Biochemist: The target is Universal stress protein A from Chloroflexota: MFKRILVALDGSTHSQRSFEYAKDLTLKYSAQLVLIHAFGPIPRELGSPIIEQIEAHAVEEGRRIVEQAQAQLANMNLNVTTEILEGPAAEAILRTAETYTCDLIVLGSRGLGTFEGLLLGSVSNTVLQHAKIPVLIVK

The starting nanobody, numbered sequentially along its chain, is: QVQLQESGGGLVQAGGSLRLSCAASGSLADFEFMGWYRQAPGKQREFVAISLKSPTYYAGSVKGRFTISRDNAKNTVYLQMNSLEPEDTAVYYCNVFRRGRLYWGQGTQVTVSA

The two are predicted to dock like this:
């Protein structure tokens, strides 16, 4: 039985599908849901002020992604927590799952920027290799 | 590994135009952003233009004169440079950002004569 489910969002169709599965499982187990979006990290080589502009854009896009997911949960009486973090996505996902004591991680098989011929994106593969809890990969 | 090849540089008179191209060894859709920087003799490399998914940003000195664009079918990023001034003389570098790593091209020389 799952009590705290984490799902990672990046705005892709794979992410939307994984969110739908996480939503259904959360309802069925009466679990808590943690939504996470990770962006960056932003390379320092780019210099100021462009780094700050890219960061601001990334935060606003992350907010929009998370808010759209929250809107799909309206009227479902779910306990939802949201996180928008800068950093390598796999590390952010793993660390957030530990912080909230999640017992399931839900991911898409691929995300934005993944070549179509790949079975798993780099984030999904890294999370699978290092997670100490069940991981559900949604194709 | 991403490989980038710039082309289109050269000598042009002030007031003229050039279009720089940057061919990438991967789908442009896989890059979180792509851009152009330049380095003039005796100066540090400086920002010129950058393209995110939707917004573009330009250095103040080139805004209105330069346009960054992309052709996804050819996996190529362009920099259209109009109303060139001698101060635009530099080596122009393209870059792309993918999976936490920034890749740079080797650069193409642009020389604007008075």
């Amino acid at each position: 039985m799952f009590k705290r489910i984490l799902v990672a969002l990046d705005g892709s169709t794979h992410s939307q599908r994984s969110f739908e599965y996480a939503k259904d499982l959360t309802l069925k187990y009466s679990a808590q849901l943690v939504l996470i979006h990770a962006f960056g990290p932003i390379p320092r080589e780019l210099g100021s002020p462009i780094i700050e502009q890219i960061e601001a854009h990334a935060v606003e896009e992350g907010r929009r992604i998370v808010e759209q997911a929250q809107a799909q949960l309206a009227n479902m009486n779910l306990n939802v927590t949201t996180e928008i973090l800068e950093g390598p996505a796999a590390e952010a996902i793993l660390r957030t799952a530990e912080t909230y004591t999640c017992d399931l991680i839900v991911l898409g098989s691929r995300g934005l920027g993944t070549f179509e011929g790949l079975l798993l994106g780099s984030v999904s593969n890294t999370v699978l290799q290092h997670a100490k809890i069940p991981v559900l990969i949604v194709k | 590994q991403v490989q980038l090849q710039e082309s289109g540089g050269g000598l042009v008179q002030a007031g003229g135009s050039l279009r720089l191209s940057c061919a990438a060894s991967g789908s442009l859709a896989d890059f979180e952003f792509m851009g152009w920087y330049r380095q003039a003799p005796g100066k540090q490399r400086e920002f010129v233009a950058i393209s995110l998914k939707s917004p573009t940003y330009y250095a103040g000195s080139v805004k209105g004169r330069f346009t960054i664009s992309r052709d996804n079918a050819k996996n190529t990023v362009y920099l259209q440079m109009n109303s060139l001034e001698p101060e635009d003389t530099a080596v122009y570098y393209c870059n792309v950002f993918r999976r936490g790593r920034l890749y740079w091209g080797q650069g193409t020389q642009v020389t604007v004569s008075a």

Structural biologist: All the structures and outcomes here are computed predictions, untested by experiment.

Biochemist: What does Y57→F do, in the binder's CDR2?

Structural biologist: The tyrosine rests against I50 and Q53 on a target helix. With phenylalanine, predicted binding is improved, making this the running best. The pose shifts and the ring also reaches target I54 and H57, although some contacts elsewhere go, including binder R98 with target F115. Shedding the hydroxyl probably lets the ring settle along a largely nonpolar stretch of helix.

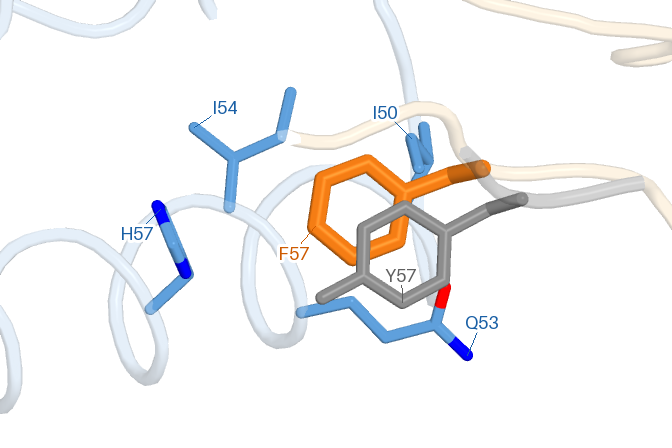
Y57→F beside target I50, Q53, I54 and H57, with the old side chain gray, the new one orange and target residues blue. These views use one predicted model apiece and draw its polar contacts as dashes; the text counts only contacts that most of the models share.

Biochemist: And S54→T, in the same loop?

Structural biologist: That serine has no consistent contact with the target. Predicted binding is essentially unchanged, so the edit is dropped. Threonine finds no partner either, and the contact between the binder's I50 and the target's I50 disappears at no evident cost.

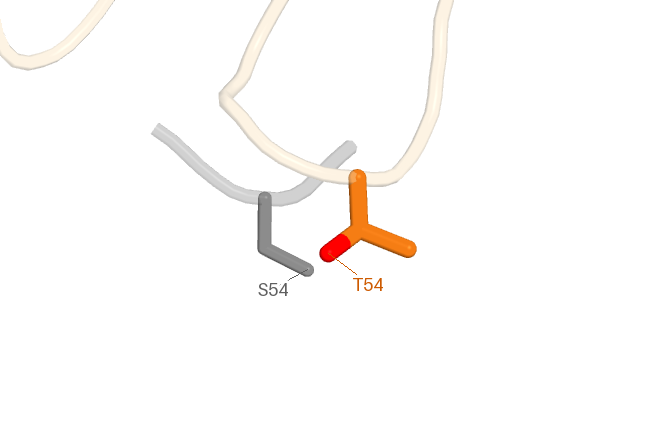
S54→T, with no target residue close enough to draw.

Biochemist: What about L52→N, also in CDR2?

Structural biologist: In the running best, this leucine leans on target I54. The edit reduces predicted binding and is set aside. Asparagine only grazes I54, even as binder F33 picks up target I42 and I54. A polar amide is probably a poor substitute for leucine beside an isoleucine.

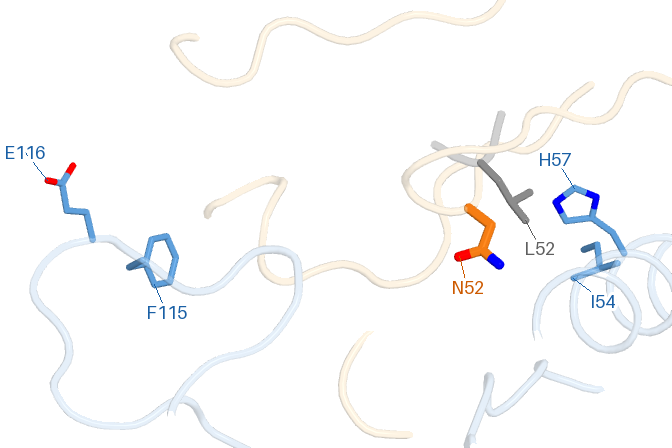
L52→N with target I54, H57, F115 and E116.

Biochemist: In CDR3, how does L102→R fare?

Structural biologist: L102 lies against E45 and L46 of the target. Predicted binding is sharply reduced, and the nanobody can no longer be placed reliably. One might expect arginine to pair with E45, but I infer that a compact, nonpolar cover for L46 matters more. The leucine stays.

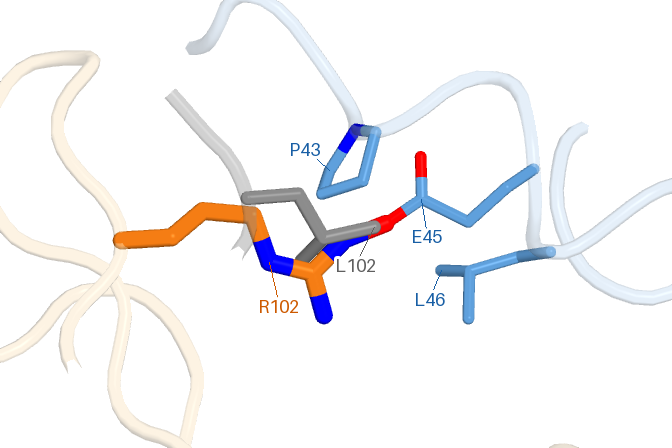
L102→R near target P43, E45 and L46.

Biochemist: What happens with S54→T/P55→A/F97→Y?

Structural biologist: Binder S54 has no regular partner, P55 touches target H57, and F97 in CDR3 sits on target P43. Together the edits improve predicted binding and become the running best. T54 now hydrogen-bonds to target H57 and E61, while A55 keeps the H57 contact. Y97 stays on P43 and adds a hydrogen bond to the backbone of target P41. Threonine alone made no difference earlier, so perhaps replacing the rigid proline lets it reach the helix, but the credit cannot be divided.

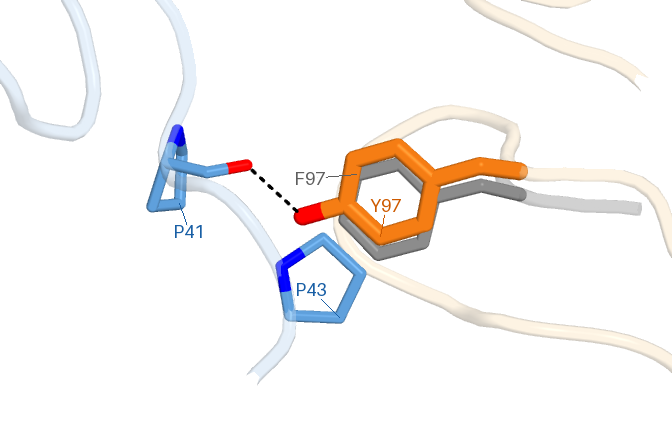
F97→Y with target P41 and P43.

Biochemist: From there, what about F33→W/T54→S?

Structural biologist: F33, in CDR1, covers target P43 and L46, and T54 hydrogen-bonds to target H57 and E61. Predicted binding is reduced, so neither edit is kept. Tryptophan touches the same residues as phenylalanine, while serine holds H57 but loses E61. Binder I50 and F57 also come away from target I54. The larger ring may push the helix off, or threonine's methyl group may have steadied the loop.

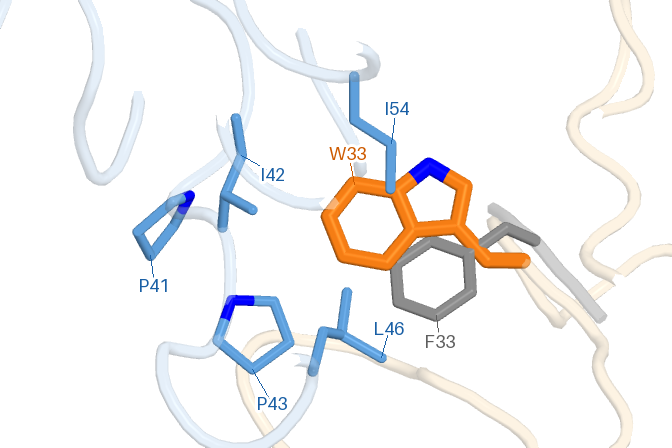
F33→W with target P41, I42, P43, L46 and I54.

Biochemist: How does F57→I compare with the running best?

Structural biologist: The phenylalanine spans target I50, Q53, I54 and H57. Isoleucine gives reduced predicted binding, and F57 is retained. The new side chain reaches only I50 and Q53, binder I50 loses target L46 and I54, and T54 loses its hydrogen bond to H57. Being nonpolar seems insufficient here, where a broad, flat ring can cover neighboring turns of the helix.

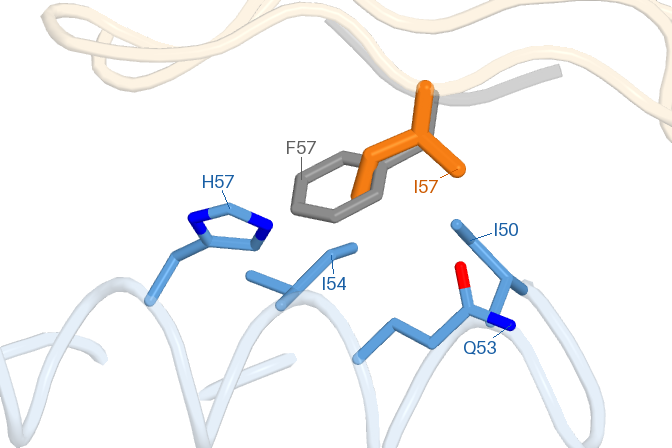
F57→I against target I50, Q53, I54 and H57.

Biochemist: And N95→H/L102→N, both in CDR3?

Structural biologist: N95 just brushes target L46, and L102 rests on it. This pair greatly reduces predicted binding and is discarded. No dependable pose emerges. Removing the leucine beside L46 may be enough, as it was with arginine, though the bulkier histidine could contribute.

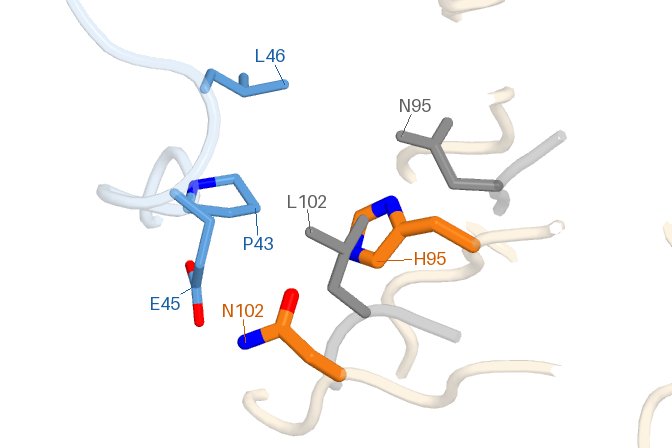
N95→H/L102→N near target P43, E45 and L46.

Biochemist: What comes of F33→M/F57→Y?

Structural biologist: F33 lies over target P43 and L46, and F57 runs along the helix from target I50 to H57. Predicted binding is heavily reduced, leaving the running best in place. The complex is too uncertain to read contacts from. Tyrosine restores the hydroxyl whose removal helped earlier, and flexible methionine may support L46 less well, but their effects are not separated here.

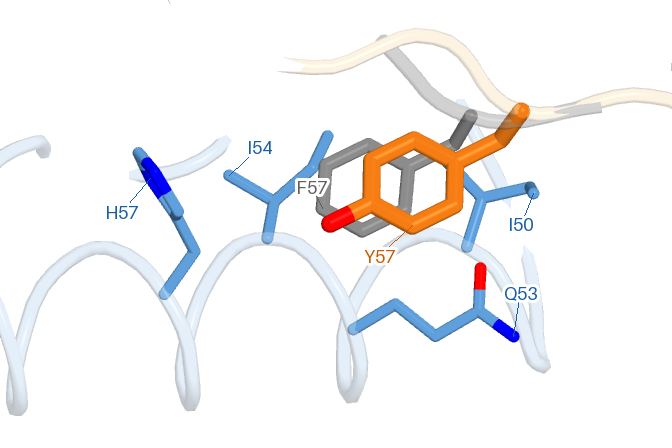
F57→Y with target I50, Q53, I54 and H57.

Biochemist: What does R101→V do?

Structural biologist: This CDR3 arginine makes no lasting contact with the target. Predicted binding stays about the same, and the edit is not carried forward. Valine makes no contact either, which probably explains why the loss of charge matters so little.

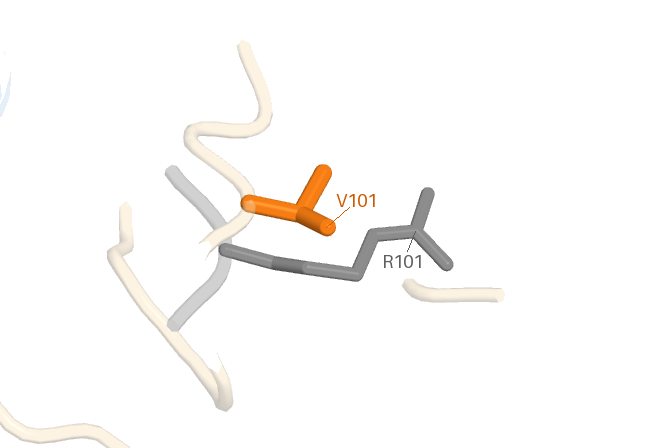
R101→V, with no target residue within drawing range.

Biochemist: And the combination F57→Y/Y97→I/L102→Y?

Structural biologist: F57 covers the target helix, Y97 touches target P43 and hydrogen-bonds to the P41 backbone, and L102 meets target L46. The result is a large reduction in predicted binding, so all are rejected. The nanobody adopts a different pose, with Y57 on target L46 and I50, I97 skimming target I54, and Y102 over at target F39 and G40. Isoleucine cannot supply Y97's hydrogen bond, and disturbing several anchors at once probably undoes the earlier arrangement.

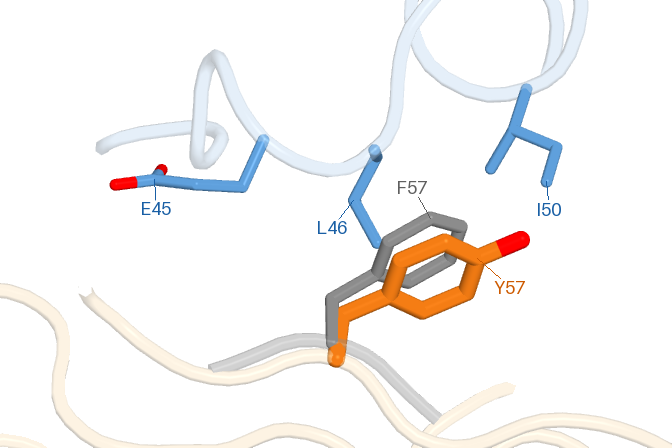
F57→Y with the old binder laid onto the new pose, beside target E45, L46 and I50.

Biochemist: How about T54→F?

Structural biologist: The threonine hydrogen-bonds to target H57 and E61, and also nestles against E61. With phenylalanine there, predicted binding is reduced, so T54 remains. The ring hardly meets H57, and binder I50 loses target I54. This polar patch seems to suit a small hydroxyl-bearing residue better than a bulky hydrocarbon.

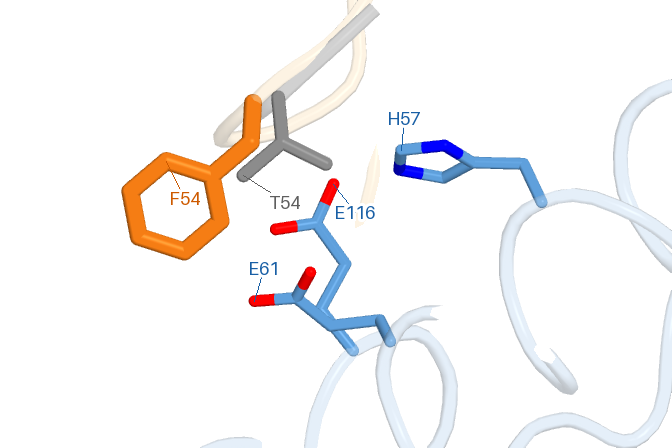
T54→F near target H57, E61 and E116.

Biochemist: What does F57→Y do on its own?

Structural biologist: Again, the phenylalanine contacts target I50, Q53, I54 and H57. The edit reduces predicted binding and is not adopted. Tyrosine retreats to I50 and Q53, as in the starting design, and binder A55 loses target H57. A hydrogen bond from binder W104 to target E45 does not compensate. The hydroxyl appears to hinder close seating on the helix, although the milder drop suggests that the accompanying edits added to the damage in the earlier combinations.

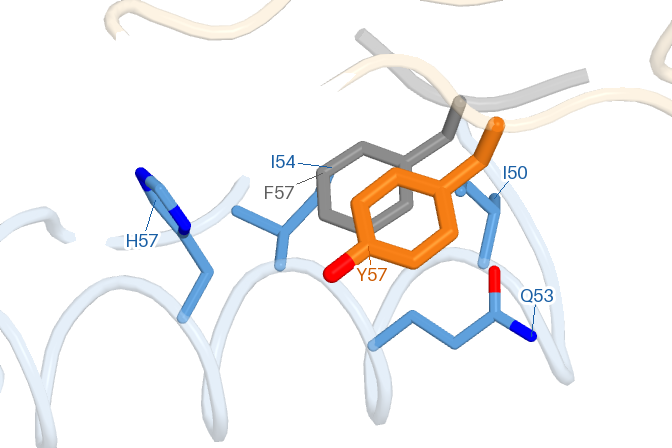
F57→Y alongside target I50, Q53, I54 and H57.

Biochemist: What is the outcome of F33→Y/I50→G/T54→G?

Structural biologist: Binder F33 touches target P43 and L46, binder I50 sits among target L46, I50 and I54, and T54 holds target H57 and E61. Predicted binding is far reduced, and the running best stands. No trustworthy placement is found. The glycines remove both a central nonpolar side chain and a hydrogen-bonding one, and may loosen CDR2. The tyrosine's share is unknown.

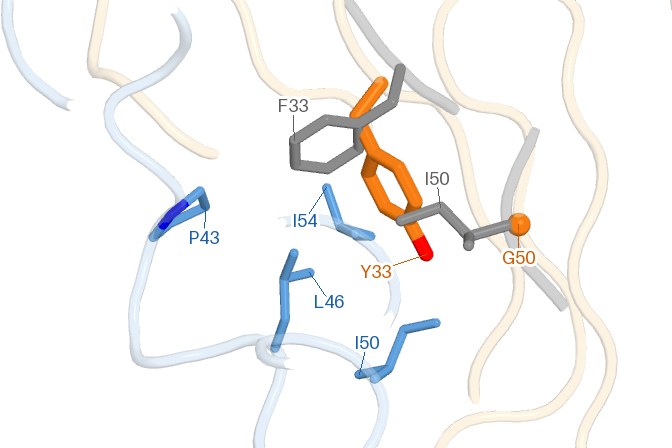
F33→Y/I50→G laid onto the earlier design's pose, with target P43, L46, I50 and I54.

Biochemist: And F33→L/G100→L?

Structural biologist: F33 contacts target P43 and L46, whereas G100 in CDR3 has no stable contact. Here predicted binding is improved, and the pair enters the running best. L33 keeps L46 but gives up P43, and L100 reaches target P41. The binder's I50 also parts from the target's I50. New nonpolar contact with the proline plausibly helps, though the smaller residue at 33 may also fit better, and neither edit appears alone.

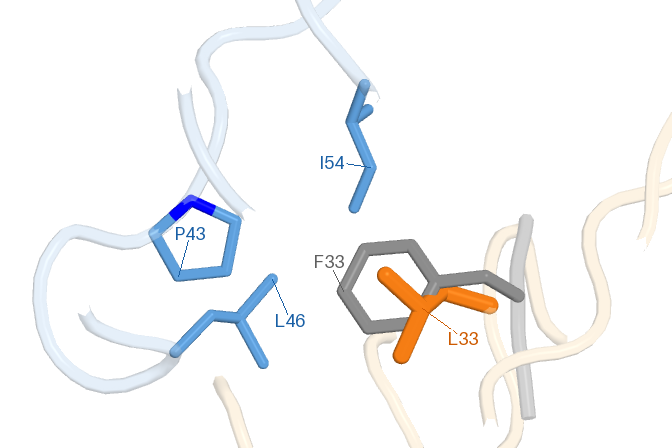
F33→L with target P43, L46 and I54.

Biochemist: What about I50→G/K53→H/L100→I?

Structural biologist: Binder I50 lies against target L46 and I54, K53 in CDR2 lightly touches target G113, and L100 sits on target P41. These edits severely reduce predicted binding and are dropped. The pose is again unreliable. Both designs with glycine at 50 end this way, which suggests a hole in the interface, but each carries other edits that could share the blame.

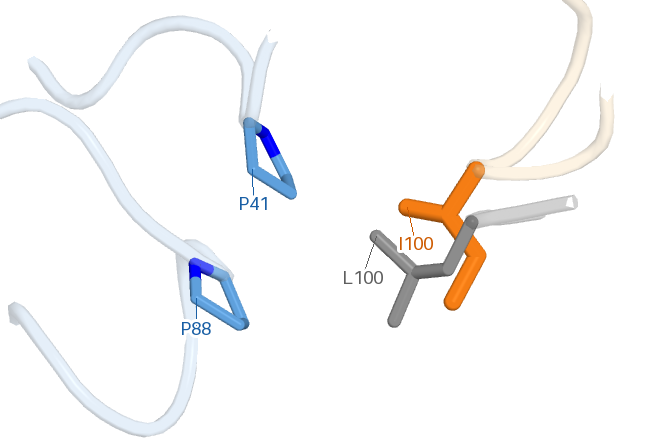
L100→I near target P41 and P88.

Biochemist: Which design is best overall?

Structural biologist: The one carrying F33→L/S54→T/P55→A/Y57→F/F97→Y/G100→L. Its predicted binding is greatly improved over the start, with moderate confidence in the modelled interface. Its sequence is: QVQLQESGGGLVQAGGSLRLSCAASGSLADFELMGWYRQAPGKQREFVAISLKTATFYAGSVKGRFTISRDNAKNTVYLQMNSLEPEDTAVYYCNVYRRLRLYWGQGTQVTVSA

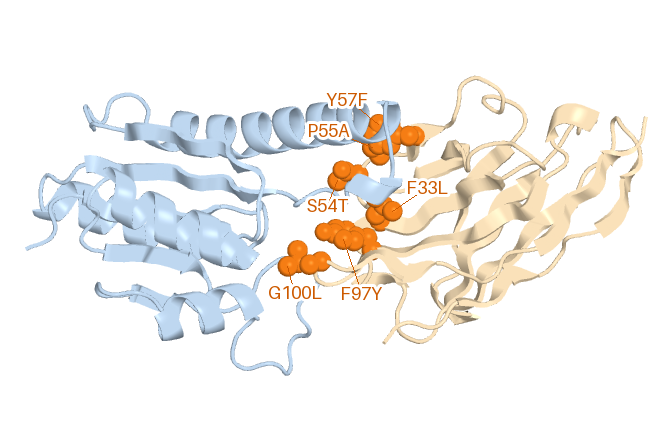
The whole final complex, with the target pale blue, the binder pale orange and side chains that differ from the start as orange spheres.

Biochemist: So what does this target want from a binder?

Structural biologist: The predictions favor nonpolar cover for target L46, I50 and I54. Binder L33, I50 and L102 gather around L46, framework Y37 hydrogen-bonds to its backbone, and framework F47 meets target I50. Position 57 does best with phenylalanine, lying along the helix as far as target H57.

At one end, the predictions favor a small hydrogen-bonding residue at binder 54, with threonine beside target H57 and E61 and alanine next door at 55. At the other, Y97 and L100 cover target P43 and P41, with the tyrosine hydrogen-bonding to the P41 backbone. Those choices are supported only in combination.

Single edits argue against tyrosine or isoleucine at binder 57, asparagine at 52, phenylalanine at 54 and especially arginine at 102. Glycine at 50 and other replacements for L102 also look risky, though they come only alongside other edits.